Designing a minibinder against ribosomal protein uS7

The target was uS7, a protein of the small ribosomal subunit, from Campylobacter hominis. The site combined a stretch of beta strands with a helical surface where hydrophobic side chains lie among charged ones. All structures and binding changes described here were computed, and none was measured.

Target sequence: MRRRKALVREVLPDPIYGNKVITKFINSLMYDGKKSIATKIMYGAINLIDQKGGEKKGIEVFNDAIENVKPVLEVKSRRVGGATYQVPIEVRPARQQALAIRWIIAFARKRSERTMIEKLAYELLDAANSKGSSFKKKEDTYKMAEANKAFAHYRW

Starting binder: MDDETIDEMVYDLFQFVKAGASDEEIEREIYRLLDRYGVDDPRERRELIKVLRMQRIIFRPFLQ

The 64-residue binder met the target with its first and third helices. Below, residues numbered up to 64 are the binder's, and all higher numbers are the target's. Each variant was made from the working design, the best so far, and its replacements were carried forward only where stated.

The first variant changed Met54 to Trp and Phe62 to Trp in helix 3. Met54 had rested on the target's Phe151, and Phe62 on Lys143, Glu146 and Ala147. Predicted binding was much weaker. The binder could not be placed reliably, perhaps because one or both indoles were too bulky.

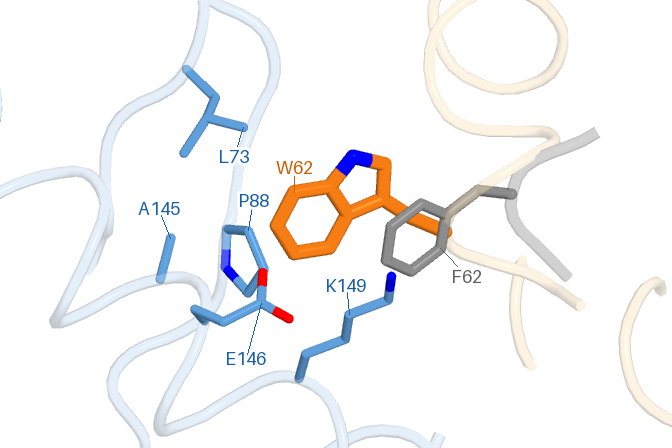
Phe62 to Trp, with the old binder overlaid on the new pose, the old side chain gray, the new one orange and target residues, including Leu73, Glu146 and Lys149, blue. The close-ups each come from a single predicted structure, whose polar contacts are dashed; some don't hold up in repeat predictions, and the text doesn't count them.

Next came Tyr11 to Phe, Phe14 to Tyr and Gln15 to Lys in helix 1, with Ile58 to Tyr in helix 3. The first three had surrounded the target's Asp140, while Ile58 lay against Ala147, Asn148 and Phe151. This variant came out far behind in the prediction. It gave no dependable complex, though crowding at 14 or 58 was a plausible cause.

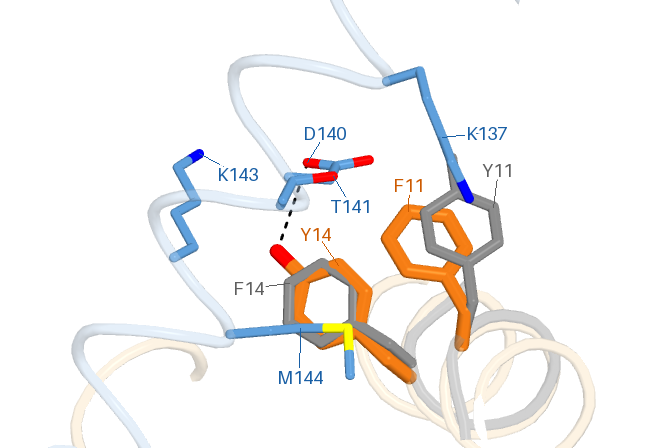
Tyr11 to Phe and Phe14 to Tyr, with target Lys137, Asp140, Lys143 and Met144.

Another variant combined Glu4 to Asp, Asp7 to Glu and Val10 to Phe in helix 1. Glu4 had no regular partner, Asp7 hydrogen-bonded to the target's Ser77 and Gln86, and Val10 touched Gln86. Computed binding went down. Asp4 formed salt bridges with Arg95 and Arg102, Glu7 paired with Lys137, and Phe10 stayed on Gln86. The new charge pairs apparently did not repay the lost strand hydrogen bonds and packing, including that of Tyr11 on Met144.

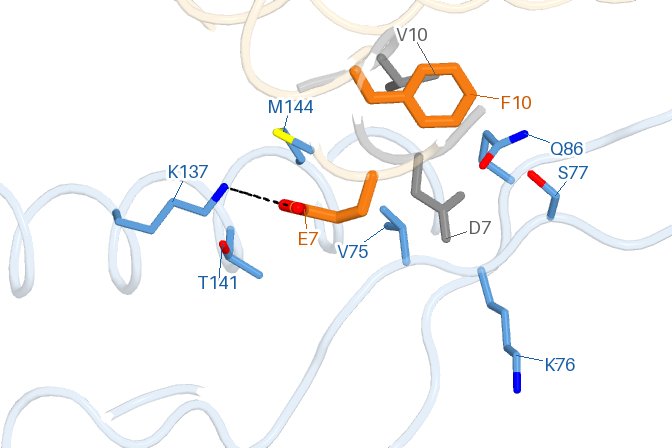
Asp7 to Glu and Val10 to Phe, with target Ser77, Gln86 and Lys137.

Glu8 to Asp in helix 1 and Pro61 to Ala in helix 3 altered two residues without lasting target contacts. Predicted binding improved, and both entered the working design. Neither new residue engaged the target, and Asp3 and Asp7 loosened their hold on Ser77, so the contacts did not explain the gain. Removing a proline may have steadied helix 3.

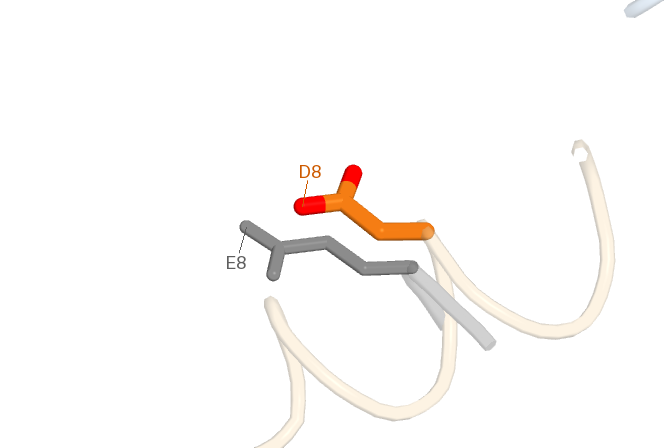
Glu8 to Asp, with no target residue near enough to draw.

Glu47 to Asn and Val51 to Phe changed two helix 3 residues that met the target's Thr84, by a hydrogen bond and by packing respectively. Predicted binding was greatly reduced. The binder's position became uncertain, possibly because a phenyl ring could not fit where valine had met the strand.

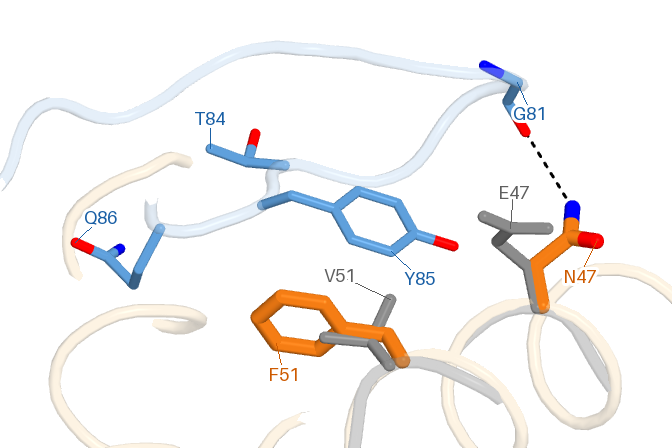
Val51 to Phe and Glu47 to Asn, old binder overlaid on the new pose, with target Thr84, Tyr85 and Gln86.

In helix 1, Asp3 to Ser was paired with Val10 to Glu. Asp3 had only grazed the target's Ser77, while Val10 sat against Gln86. Computed binding fell sharply, and no trustworthy arrangement emerged. Partly burying a carboxylate in place of valine may have been costly.

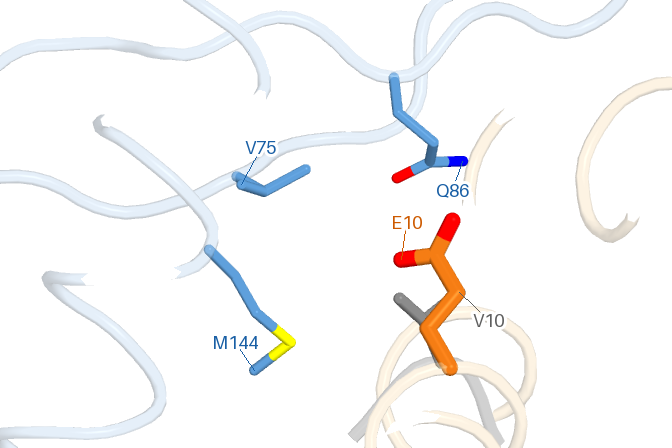
Val10 to Glu, with target Val75, Gln86 and Met144.

The next replacements were Glu4 to Tyr and, in helix 3, Ile57 to Trp and Phe59 to Tyr. In the working design Glu4 paired with the target's Arg102, Ile57 had no consistent partner, and Phe59 covered Met144 and Ala147. Predicted binding was probably weaker. Trp57 reached Phe151 and Tyr59 kept the old packing, but Tyr4 merely brushed Arg102. The lost salt bridge, or a hydroxyl in a nonpolar patch, could have outweighed the added contact.

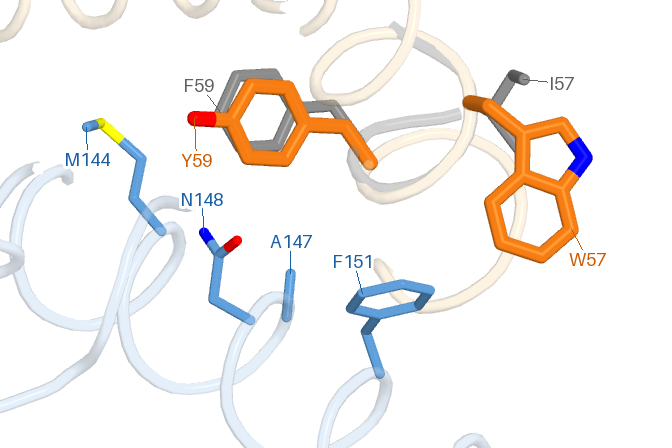
Phe59 to Tyr and Ile57 to Trp, with target Met144, Ala147 and Phe151.

Phe14 to Asn and Lys18 to Trp followed in helix 1. Phe14 had lain across the target's Asp140, Lys143 and Met144, and Lys18 formed a salt bridge with Asp140 while near the like-charged Lys136. The pair was predicted to impair binding severely. No clear docking remained, plausibly because a broad hydrophobic contact and a charge pair were removed together.

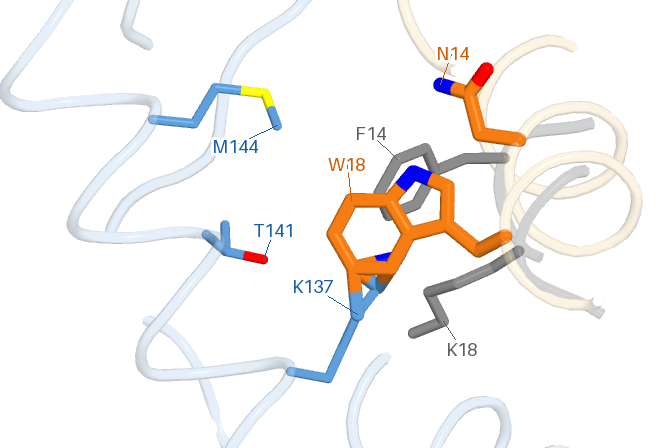
Lys18 to Trp and Phe14 to Asn, old binder overlaid on the new pose, with target Lys137, Thr141 and Met144.

One variant joined Asp3 to Thr, Ile6 to Ser, Val51 to Gln and Phe59 to Trp. Asp3 and Ile6 had skimmed the target's strands, Val51 touched Thr84, and Phe59 touched Met144 and Ala147. It came out behind in the prediction. Gln51 added a hydrogen bond to Ser77, but Thr3 and Ser6 made no steady contact, Trp59 lost Ala147, and Tyr11 lost Met144. Poorer packing on the target helix was a likely contributor.

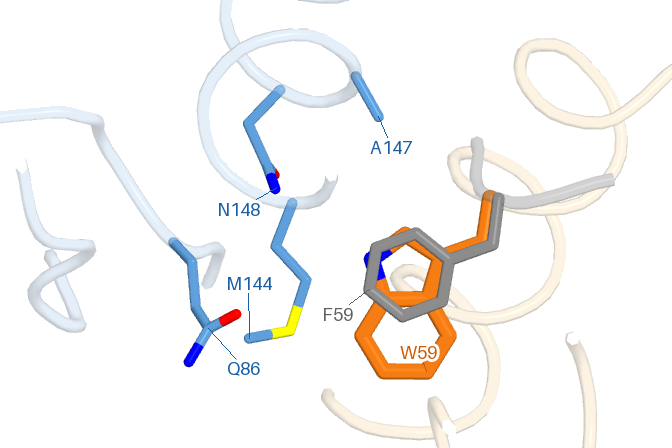
Phe59 to Trp, with target Gln86, Met144, Ala147 and Asn148.

Asp7 to Asn and Phe16 to His in helix 1 came with Ala21 to Leu in the following loop. Asp7 had lightly touched the target's Val75, Ser77 and Gln86, and the others had no stable contacts. Predicted binding was much stronger, and all three were kept. Asn7 hydrogen-bonded to the Val75 backbone, Glu47 paired with Arg79, and Met54 reached Tyr85, although Ile58 left Asn148. An amide can donate a hydrogen bond where a carboxylate cannot, which may suit this strand, but its contribution was not isolated.

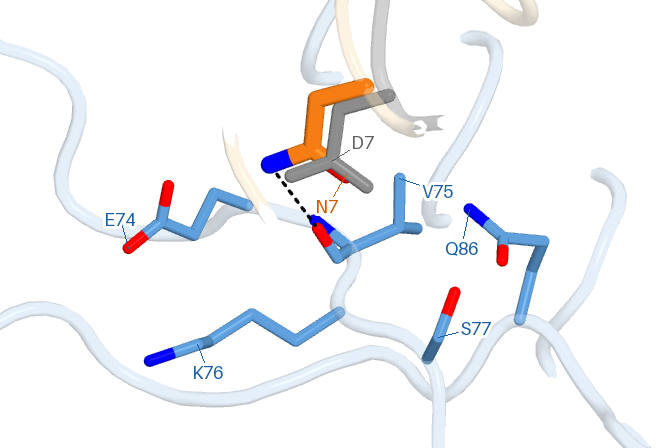
Asp7 to Asn, with target Val75, Ser77 and Gln86.

Then came Asp3 to Glu, Asn7 to Gln, Ile26 to Val and Phe62 to Tyr. Asp3 had paired with the target's Lys76, Asn7 bonded to Val75, Ile26 lay off the interface in helix 2, and Phe62 covered Lys143, Glu146 and Ala147. Computed binding went up slightly, making this the working design. Glu3 lay along Lys76 and Ser77, hydrogen-bonding to the serine's backbone and side chain. Gln7 touched Val75 and bonded to Gln86, while Tyr62 kept the ring's contacts. The longer side chains may have fitted the strands a little better.

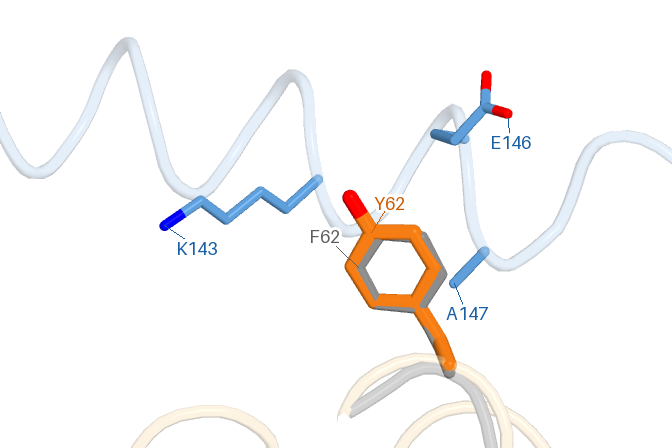
Phe62 to Tyr, with target Lys143, Glu146 and Ala147.

Glu3 to His, Asp8 to Tyr, Gln55 to His and Tyr62 to Glu were tried together. Glu3 and Tyr62 had the contacts just described, Asp8 grazed the target's Lys137, and Gln55 in helix 3 touched Gln86 and hydrogen-bonded to Asn148. Predicted binding dropped steeply. The complex was too uncertain to interpret, but losing the ring at 62 or the glutamine spanning strand and helix could have mattered.

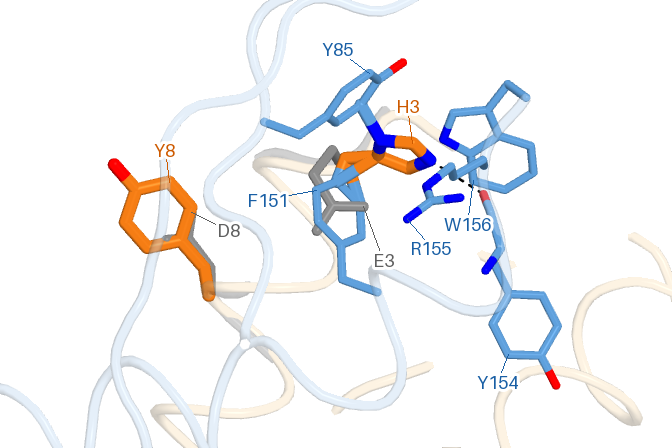
Glu3 to His and Asp8 to Tyr, old binder overlaid on the new pose, with target Tyr85, Phe151 and Trp156.

Gln15 to Asn shortened a residue hydrogen-bonded to the target's Asp140, and Val26 to Thr changed one outside the interface. Predicted binding was essentially unchanged. Asn15 only brushed Lys136 and Asp140, but new hydrogen bonds from Tyr11 to Asp140 and from Gln7 to Ser77 may have compensated.

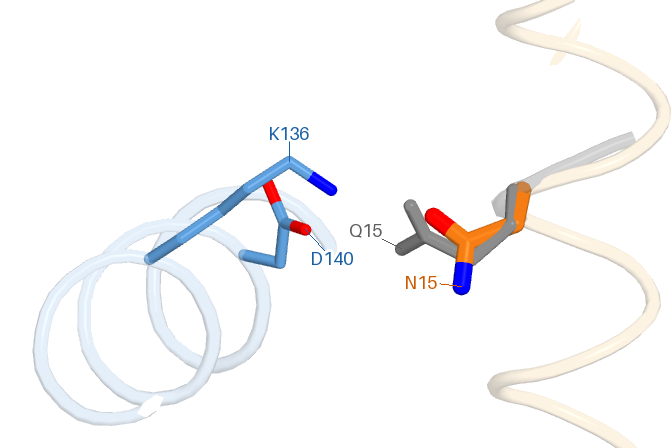
Gln15 to Asn, with target Lys136 and Asp140.

Two reversions, Glu3 to Asp and Tyr62 to Phe, accompanied Met54 to Gln. Glu3 had held the target's Lys76 and Ser77, Tyr62 its helix, and Met54 both Tyr85 and Phe151. The variant came out about level in the prediction. Asp3 retained the Ser77 backbone bond, Gln54 retained Phe151, and Phe62 matched the tyrosine's contacts, suggesting that the hydroxyl mattered little.

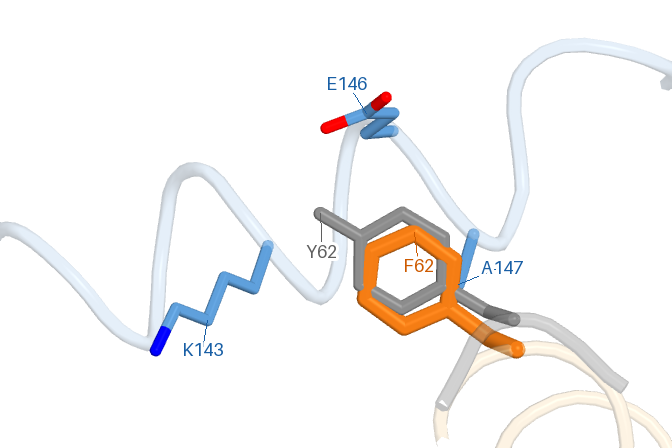
Tyr62 to Phe, with target Lys143, Glu146 and Ala147.

Ile58 to Thr and Phe59 to Glu changed neighbours that together covered the target's Met144, Ala147 and Phe151. Predicted binding was reduced. Thr58 held only Phe151, Glu59 scarcely reached Met144 and Ala147, and Tyr11 slipped off Met144. This nonpolar patch seemed poorly served by polar side chains.

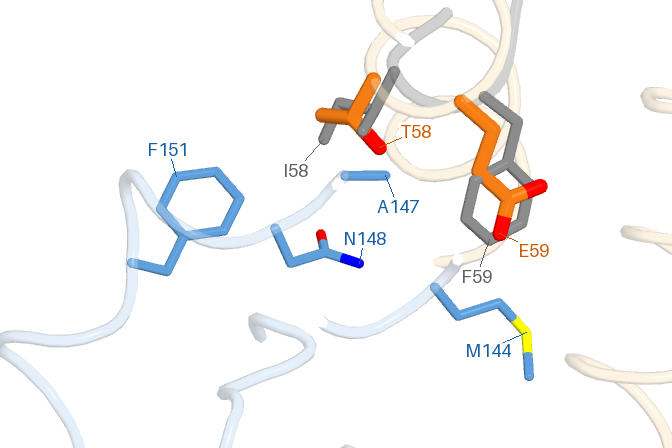
Ile58 to Thr and Phe59 to Glu, with target Met144, Ala147 and Phe151.

At the same patch, the next variant changed Ile58 to Asn and Phe59 to Trp. Computed binding went down. Asn58 touched the target's Ala147 and hydrogen-bonded to Asn148 but gave up Phe151, and Trp59 again held only Met144. A polar bond and a larger ring apparently could not replace the original fit.

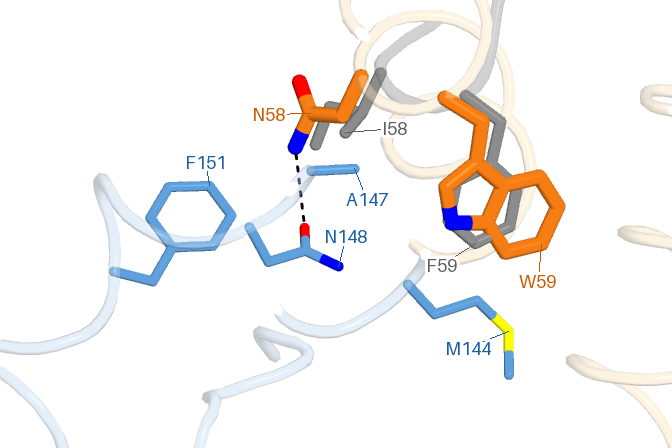
Ile58 to Asn and Phe59 to Trp, with target Met144, Ala147, Asn148 and Phe151.

Glu3 to Asp was also combined with Met54 to Arg, altering the contacts with the target's Lys76 and Ser77, and with Tyr85 and Phe151. Predicted binding stayed about the same. Asp3 formed a salt bridge with Lys76 and kept the Ser77 bonds. Arg54 lay on Tyr85 and exchanged Phe151 for a hydrogen bond to the Thr84 backbone, seemingly an even trade.

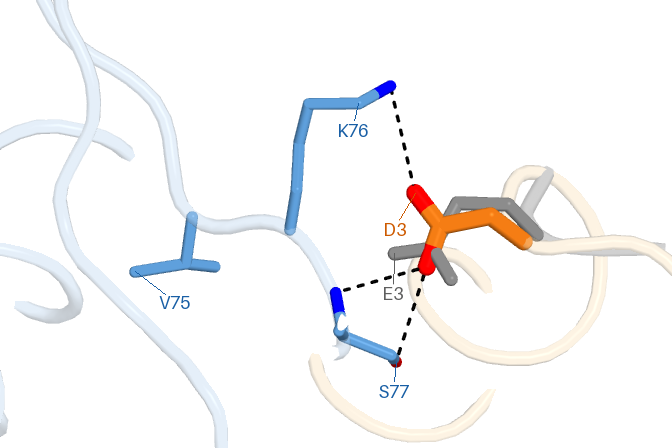
Glu3 to Asp, with target Val75, Lys76 and Ser77.

Another variant carried Glu3 to Asp, His16 to Phe and Met54 to Gln. Glu3 and Met54 started from those same contacts, and His16 had no steady partner. Computed binding hardly moved. Asp3 again held the target's Lys76 and Ser77, Gln54 touched Phe151, and Phe16 stayed off the interface. This suggested that His16 was not essential to the earlier gain.

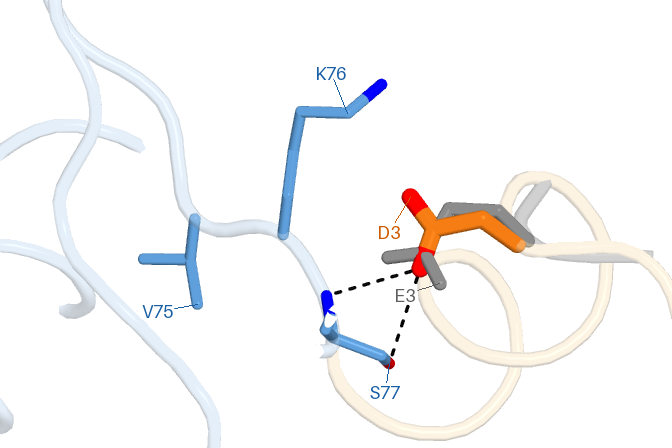
Glu3 to Asp, beside target Val75, Lys76 and Ser77.

The best design was the working design reached in the eleventh variant, with predicted binding far stronger than at the start and a confidently modelled interface. Its net replacements were Asp3 to Glu, Asp7 to Gln, Glu8 to Asp, Phe16 to His, Ala21 to Leu, Ile26 to Val, Pro61 to Ala and Phe62 to Tyr.

Final binder: MDEETIQDMVYDLFQHVKAGLSDEEVEREIYRLLDRYGVDDPRERRELIKVLRMQRIIFRAYLQ

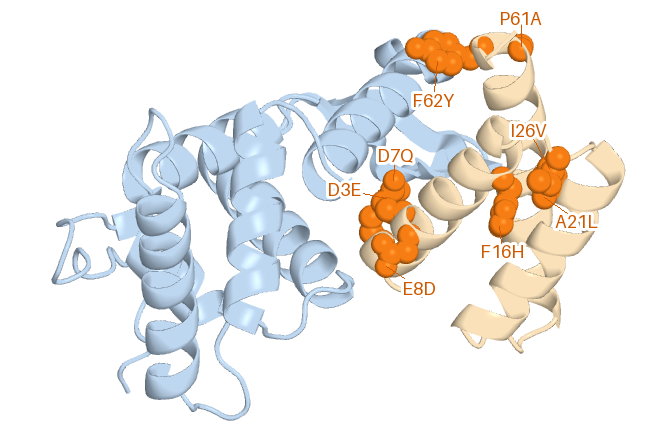
The final complex, with the target pale blue, the binder pale orange and side chains that differ from the start as orange spheres.

The predictions favored a binder that covers the target helix around Met144, Ala147 and Phe151 with closely fitted hydrophobic groups: Tyr11, Phe14, Ile58, Phe59, and Phe or Tyr at 62. Along the strands they favored Asp or Glu at 3 for Lys76 and Ser77, a neutral amide at 7, and compact valines at 10 and 51. The best model also kept Gln55 bonded to Asn148, Glu4 paired with Arg102, and Gln15 and Lys18 at Asp140. Position 54 accepted flexible Met, Gln or Arg, and Asp8 with Ala61 helped without steady target contact.

Since replacements always came in groups, the preference at any single position remains an inference. With that caution, the predictions argued against larger rings at 14, 59 and 62, new aromatics at 10, 51, 54 and 58, and small polar or charged residues at 10, 14, 58, 59 and 62. Extra hydrogen bonds and salt bridges generally did not rescue variants that gave up packing on the target helix.